Side-chain replacements in a minibinder against a DUF309 protein

The target is a DUF309 domain-containing protein from Sulfolobaceae.

Target sequence: MKRVIYFYPKDCCDYTIKDKLRQMGINVIDVRICKYVEIDFYEDEKIISVLGKPLFTNEKLPFEKLFFNGRFWESHEILEEKWRVEKDEKKKKYLQALILISASMIKYCKGQKEISDSLLDRALSLISELPEELLPFFYISFCLDT

Starting binder sequence: MSKKEQFRKLKKVIRNVMKAMEDKPDPAEVAAWIKRETERKEREGDTYSASVYRIYYLAVNGFVERENQ

This is the structural model for those sequences.
């Protein structure tokens, strides 16, 4: 069985779809609703009878394409992978701040606004410890060489 | 302006830009929206928020331009 993410229009369903699909025997890992409804699951044709064909499925893309198109969970996973192996303390702190910003948006999309706000506060605290020229760290290439 | 107030404004700008990324169909529309927000904040006299929106505009528009090359 292959783990995949199917992407559906944002208004196709709500978070109750997770339990509905699981009750049908579909192995759903998670449902995320941001720009799209993202069904993260082990691929099972039964999903088509419920939601139809997806708009598209996940594919490997560079971080910038994922992030600037609002695919925050996928971009967050790339940042986590890079953060784990990063040796430069300054770059590692930048990666951590970007991870927290991305996680903040994921939580915001789930309606968890207090957790989202706390994550964003933590990201800004880390950024405040970095040199001033890195305050515009929104030029993401410094950390990711994309 | 105090550092506390700057953090509040920065946090609000980041939240609004991230919401625009969620709401708009593509990054070019996000960049256009940020440009309009920059101009609105300038007209309101909120130069700090305008400067932060401008930084985000450069990031998003830079990505858009690289994708078009």
């Amino acid at each position: 069985m292959k783990r995949v993410i199917y992407f559906y229009p944002k208004d196709c369903c709500d978070y109750t779809i997770k339990d509905k699909l699981r009750q049908m025997g579909i192995n759903v890992i998670d449902v995320r609703i941001c720009k799209y409804v993202e069904i993260d699951f082990y691929e099972d044709e039964k999903i088509i009878s419920v939601l139809g064909k997806p708009l598209f499925t996940n594919e490997k893309l560079p971080f910038e394409k994922l992030f600037f198109n609002g695919r925050f969970w996928e971009s967050h996973e790339i940042l986590e992978e890079k953060w784990r192996v990063e040796k430069d303390e300054k770059k590692k702190k930048y990666l951590q701040a970007l991870i927290l910003i991305s996680a903040s948006m994921i939580k915001y999309c789930k309606g968890q606004k207090e957790i989202s706000d706390s994550l964003l506060d933590r990201a800004l605290s880390l950024i405040s410890e970095l040199p001033e020229e890195l305050l515009p760290f929104f030029y993401i290439s410094f950390c990711l060489d994309t | 302006m105090s550092k506390k107030e700057q953090f509040r404004k920065l946090k609000k700008v980041i939240r609004n830009v991230m919401k625009a990324m969620e709401d708009k169909p593509d990054p070019a529309e996000v960049a256009a929206w940020i440009k309009r927000e920059t101009e609105r904040k300038e007209r309101e006299g909120d130069t700090y928020s305008a400067s932060v929106y401008r930084i985000y505009y450069l990031a998003v528009n830079g990505f858009v331009e690289r994708e078009n090359q």

All structures and binding outcomes described here are computed predictions, not measurements.

1. E67K makes predicted binding far weaker than for the starting design, which serves as the parent sequence. Binder Glu67, in helix 3, lies against target Lys65 and forms a salt bridge with it. The mutant has no reliable modelled position on the target, but a likely explanation is that reversing the charge turns an attraction into a repulsion.

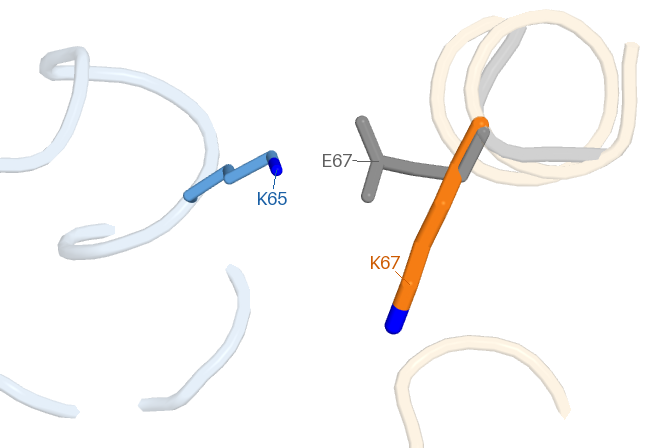
E67K overlaid on the parent's pose beside target Lys65, with the old side chain in gray, the new one in orange and the target in blue. Only one of the repeated predictions is pictured each time, with dashes for its possible hydrogen bonds; only those that persist from model to model count as bonds in the text.

2. K11E ranks far lower than the parent sequence. In binder helix 1, Lys11 pairs its charge with target Asp117 and Asp121 while resting against Leu120 and Leu124. The mutant cannot be placed with confidence. Glutamate would bring a negative charge up to those aspartates, which plausibly accounts for the loss.

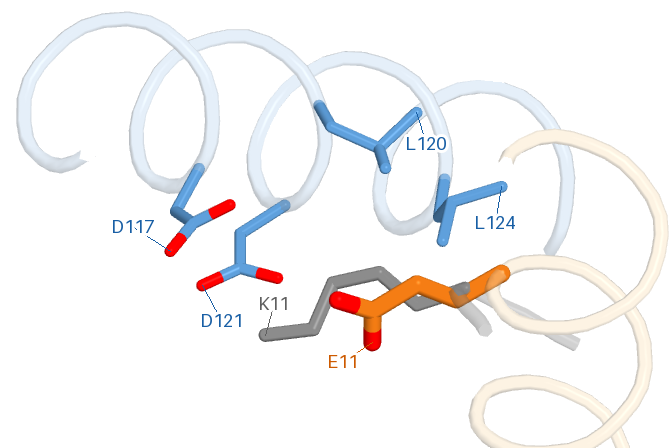
K11E with target Asp117, Leu120, Asp121 and Leu124.

3. F63W is a poorer predicted binder and is not kept. Binder Phe63, in helix 3, sets its ring against target Glu64, Lys65 and Phe68. Tryptophan is also aromatic, but its larger ring system may fit this surface less well. Its own contacts are unknown because the modelled complex is uncertain.

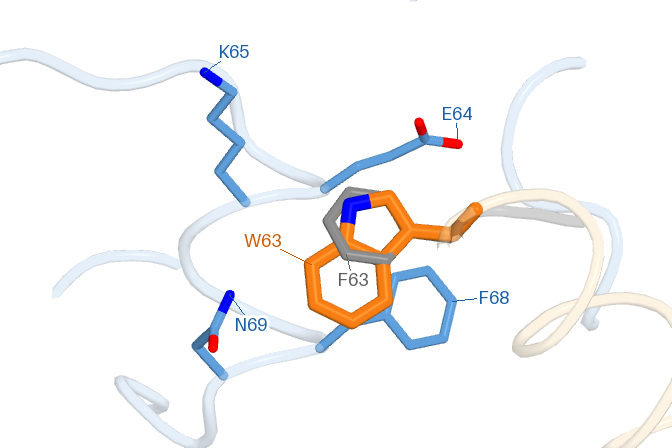
F63W overlaid on the parent's pose, with target Glu64, Lys65, Phe68 and Asn69.

4. With I14W, the modelled interaction gets weaker. Binder Ile14, in helix 1, only grazes target Ile101, Leu120 and Leu124. Light contact does not necessarily mean that there is space to fill, and tryptophan may be too bulky here, although no dependable structure shows a clash. Isoleucine stays.

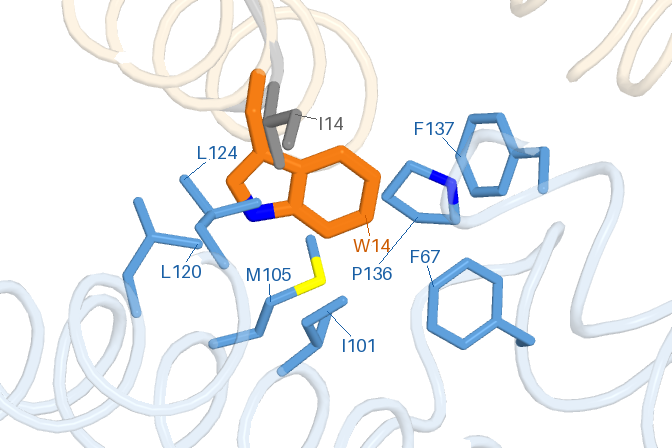
I14W among target residues including Ile101, Leu120, Leu124 and Phe137.

5. I14F+R15S is far inferior by the score and is set aside. In binder helix 1, a ring replaces the lightly engaged Ile14, and a short serine replaces Arg15, which hydrogen-bonds to target Ser104 and Ser116 and leans on Tyr108. The mutant's placement is unresolved. Crowding at position 14, lost reach at position 15, or both could be responsible.

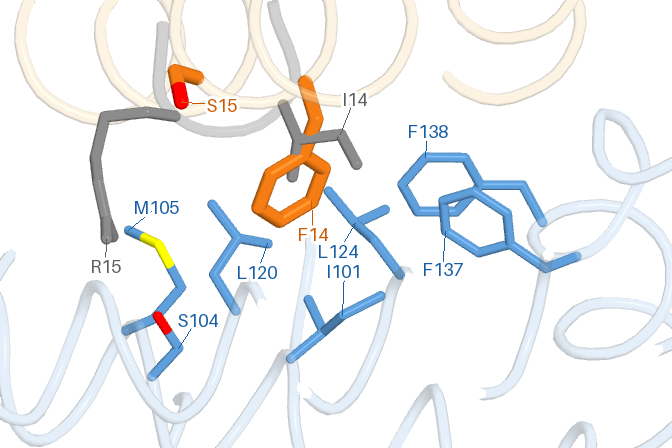
I14F+R15S with target residues including Ile101, Ser104, Leu120 and Leu124.

6. F63G ranks lower than the parent sequence. It removes the helix 3 ring that covers target Glu64, Lys65 and Phe68, and no trustworthy binding arrangement emerges. Glycine offers no side chain for packing and can also loosen a helix. Taken with F63W, this suggests that binder position 63 suits a ring of about phenylalanine's size.

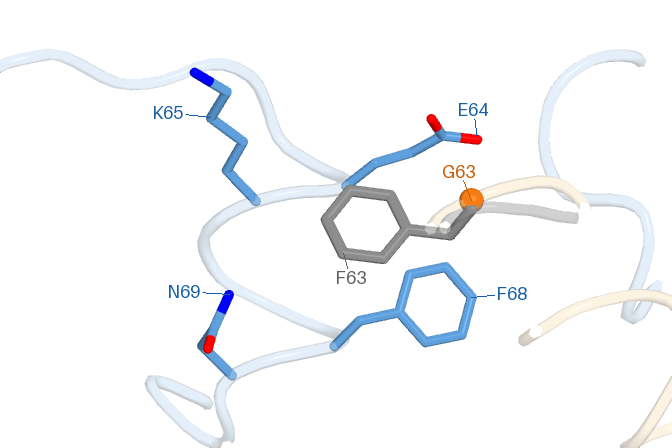
F63G overlaid on the parent's pose, with target Glu64, Lys65, Phe68 and Asn69.

7. Predicted binding is weaker with R66H, so the parent sequence is unchanged. Binder Arg66, in helix 3, forms a salt bridge with target Glu64. Histidine is shorter and mostly uncharged at neutral pH, so it probably cannot maintain that pairing, though the mutant's geometry is too uncertain to confirm this.

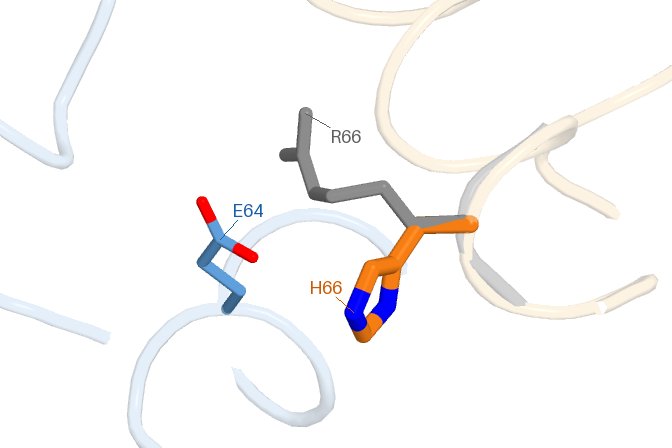
R66H overlaid on the parent's pose beside target Glu64.

8. M18L is a far better predicted binder and becomes the parent sequence. Binder Met18, in helix 1, sits in a hydrophobic patch formed by target Phe67, Phe72, Ile101 and Met105. Leucine keeps those partners and adds target Phe137, which binder Met21 now reaches too. Binder Arg15 leaves target Ser104 and Tyr108, meeting Leu120 and hydrogen-bonding to the Ser116 backbone, while binder Glu22 loses touch with target Met105. The branched, less flexible leucine may fill the patch more snugly, and the neighboring adjustments may contribute.

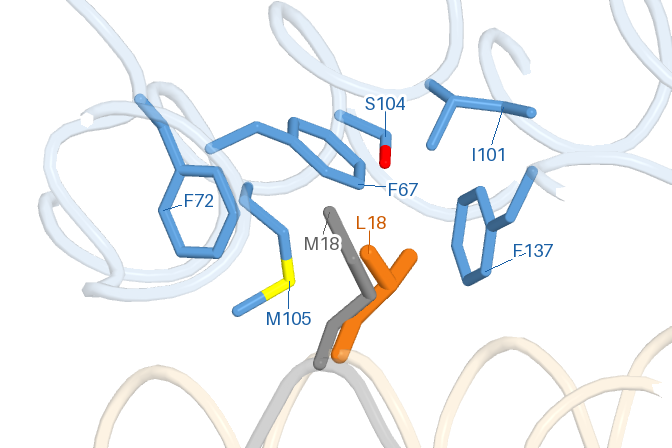
M18L with target Phe67, Phe72, Ile101, Ser104, Met105 and Phe137.

9. With F7L+E22L, predicted binding is stronger, and both helix 1 replacements pass into the parent sequence. Binder Leu7 only brushes target Leu124, where Phe7 made fuller contact. Binder Glu22 had a salt bridge to target Lys10 and rested on Cys34. Leu22 gives up the bridge but keeps Cys34 and adds target Gly70, Phe72, Met105, Tyr108 and Cys109, largely nonpolar surroundings that should suit leucine. A backbone hydrogen bond to target Lys35 also shifts from binder Pro25 to Met21. This mutant alone cannot separate the effects of its replacements.

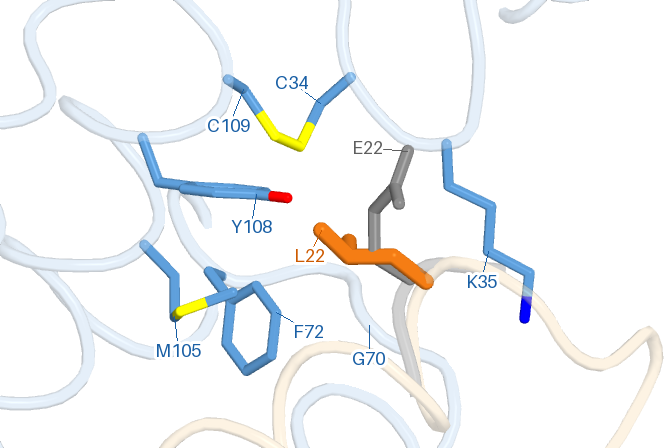
E22L with target Cys34, Lys35, Gly70, Phe72, Met105, Tyr108 and Cys109.

10. L7F ranks about level with the parent sequence, which keeps Leu7. Restoring phenylalanine in binder helix 1 restores the packing against target Leu124, with no clear benefit. Because this reversal leaves Leu22 in place, it points to E22L as the source of the previous gain.

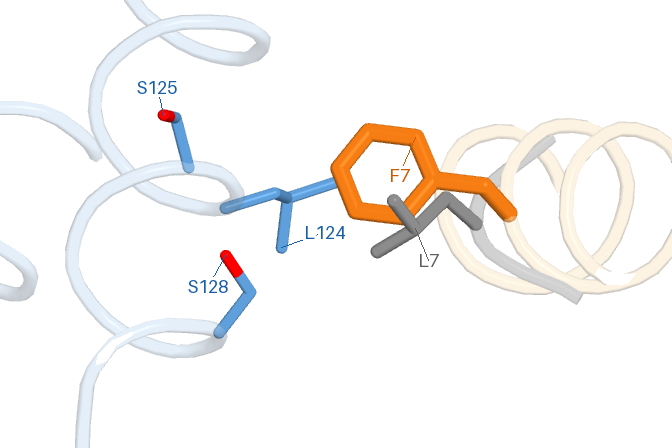
L7F with target Leu124, Ser125 and Ser128.

11. I55S leaves predicted binding essentially unchanged and is not adopted. Binder Ile55, in helix 3, lies against Leu135 and Phe138 of the target, whereas the small, polar serine only skims Phe138. This hydrophobic contact therefore seems to contribute little.

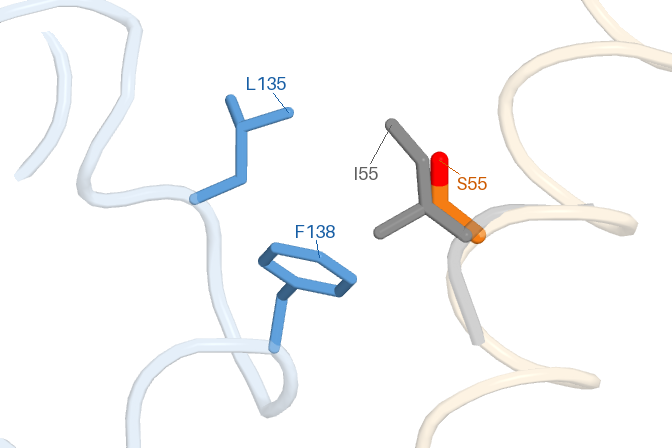
I55S beside target Leu135 and Phe138.

12. R15M is about equal by the score, so arginine stays. In the current parent sequence, binder Arg15 in helix 1 makes only marginal contact with target Asp117 and Leu120. Methionine settles against target Met105 and Leu120, and binder Lys11 gains packing with target Asp121, but binder Leu10 loses target Leu124. These changes may offset one another, and the charge at position 15 appears dispensable in this background.

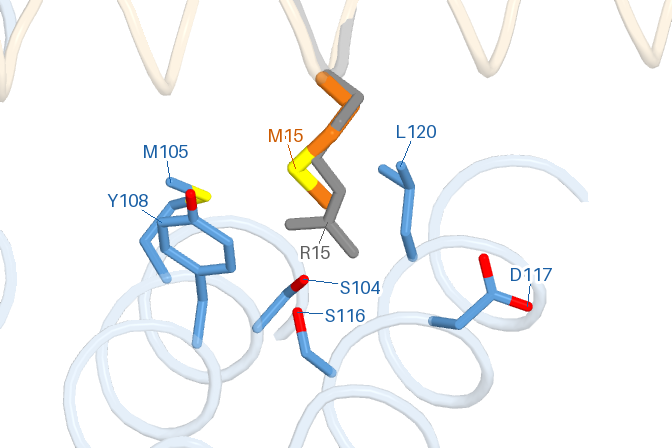
R15M with target Ser104, Met105, Tyr108, Ser116, Asp117 and Leu120.

13. L7F+I55S is a comparable predicted binder, and the parent sequence stands. Binder Phe7 again engages target Leu124 more fully than leucine does, while Ser55 loses the packing against target Leu135 and Phe138 and finds no consistent partner. Each replacement is neutral alone, so the simplest reading is that both positions are tolerant.

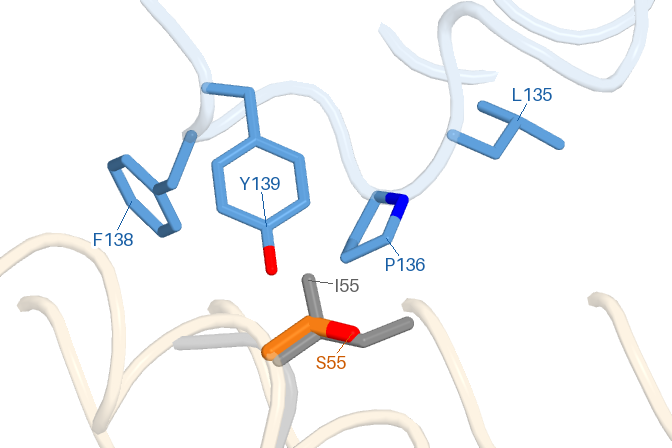
I55S in the double mutant, with target Leu135, Pro136, Phe138 and Tyr139.

14. With P27L, the modelled interaction gets far weaker, and proline is retained. Binder Pro27, at the start of helix 2, nestles against target Phe68 and Asn69, and leucine touches the same residues. The losses appear elsewhere: binder Met21 parts from target Phe72, and binder Arg66 loses its salt bridge to target Glu64. Proline's compact ring and restricted backbone may set a geometry on which those other contacts depend.

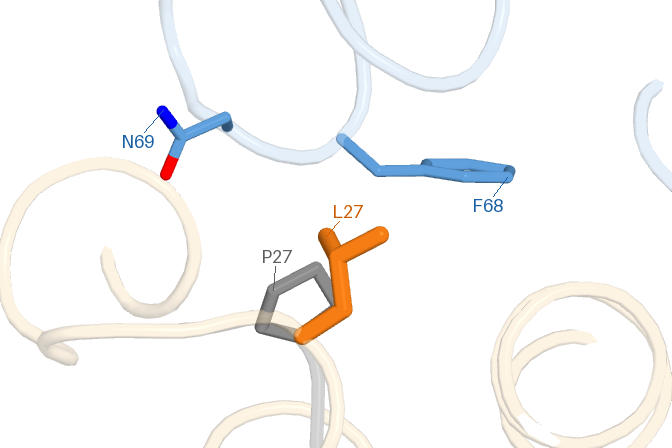
P27L beside target Phe68 and Asn69.

15. K11I+E67M ranks far lower and is dropped. In binder helix 1, Ile11 still meets target Leu120 and Leu124 but cannot form lysine's salt bridges to Asp117 and Asp121. In helix 3, Met67 lies against target Lys65 without glutamate's charge pairing. Binder Ile14 gains contact with target Leu124, yet nonpolar packing apparently cannot make up for the missing charges. How the loss divides between the replacements is unknown.

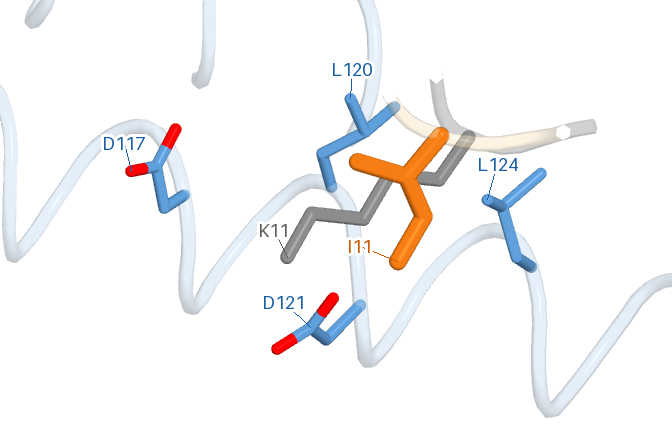
K11I with target Asp117, Leu120, Asp121 and Leu124.

16. Predicted binding holds about steady with Y56F+F63Y, and neither helix 3 replacement is carried forward. Binder Tyr56 contacts target Pro136 and Phe137, whereas Phe56 contacts Phe138. Binder Tyr63 keeps phenylalanine's partners, target Glu64, Lys65 and Phe68. This fits a preference for a six-membered ring at position 63, although F63Y is not tested alone.

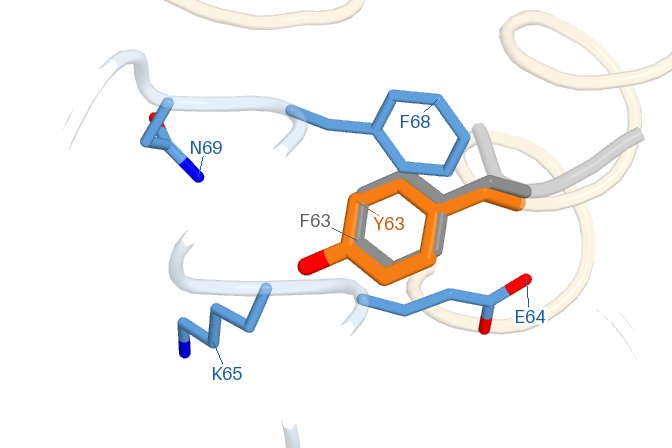
F63Y with target Glu64, Lys65, Phe68 and Asn69.

17. D26T ranks alongside the parent sequence, which keeps aspartate. Binder Asp26 lies in the loop before helix 2 and makes only glancing contact with target Asn69, as does threonine. With so little interaction in either case, the charge and shape of this side chain seem to matter little.

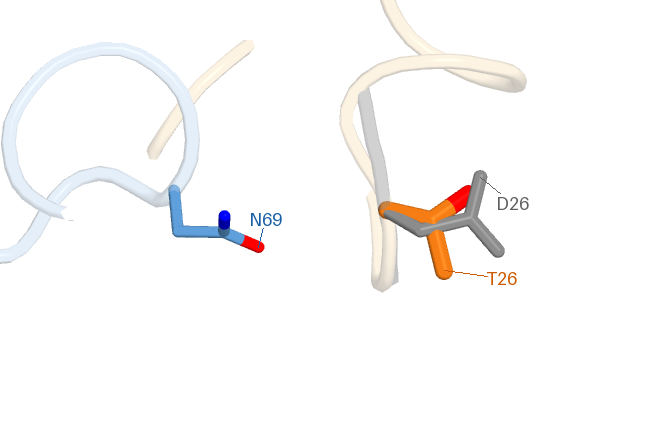
D26T beside target Asn69.

18. With I55V, the modelled interaction is much the same, and isoleucine remains. Valine is one carbon smaller and has no persistent target contact, whereas binder Ile55 reaches from helix 3 to target Leu135 and Phe138. As with serine, giving up that packing appears to cost little.

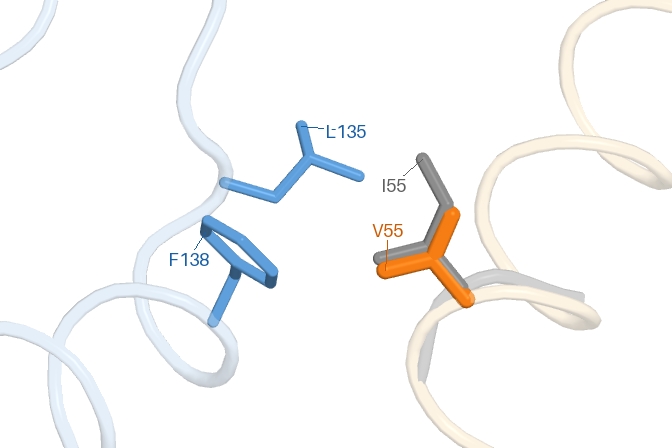
I55V beside target Leu135 and Phe138.

The best design overall carries F7L+M18L+E22L. It ranks far higher than the starting design, and its interface is predicted with confidence.

Final binder sequence: MSKKEQLRKLKKVIRNVLKAMLDKPDPAEVAAWIKRETERKEREGDTYSASVYRIYYLAVNGFVERENQ

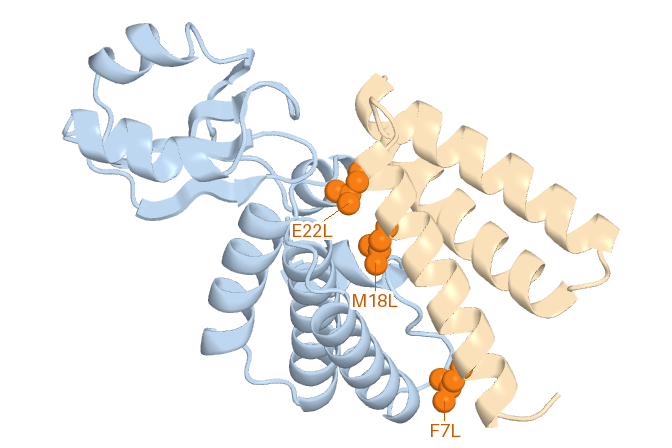
The whole final complex, with the target in pale blue, the binder in pale orange and the side chains changed by F7L+M18L+E22L as orange spheres.

The predictions favor a binder that presents nonpolar side chains from helix 1 to the target's hydrophobic surface around Phe67, Phe72, Ile101 and Met105. Leucine is preferred to methionine at binder position 18. At position 22, leucine is preferred to glutamate even at the cost of a salt bridge, and its contacts extend to target Tyr108 and Cys109. Binder Met21 lies against the same aromatic cluster, though no mutant tests it.

Around this center, the predictions favor complementary charges: binder Lys11 for target Asp117 and Asp121, binder Arg66 for target Glu64, and binder Glu67 for target Lys65. Beside target Phe68, they favor proline at binder position 27 and phenylalanine, or probably tyrosine, at position 63. Binder positions 7, 26 and 55 tolerate the replacements tried, position 15 accepts methionine, and position 56 accepts phenylalanine in the pair tested.

The changes to avoid, on these predictions, are reversing the charge at binder position 11 or 67, removing both of those charges together, and putting histidine at 66 or leucine at 27. Glycine and tryptophan are both disfavored at 63, as is tryptophan at 14. Added hydrophobic character seems to help where it fits a nonpolar part of the target, while the target's Glu64, Lys65, Asp117 and Asp121 are best met by opposite charges.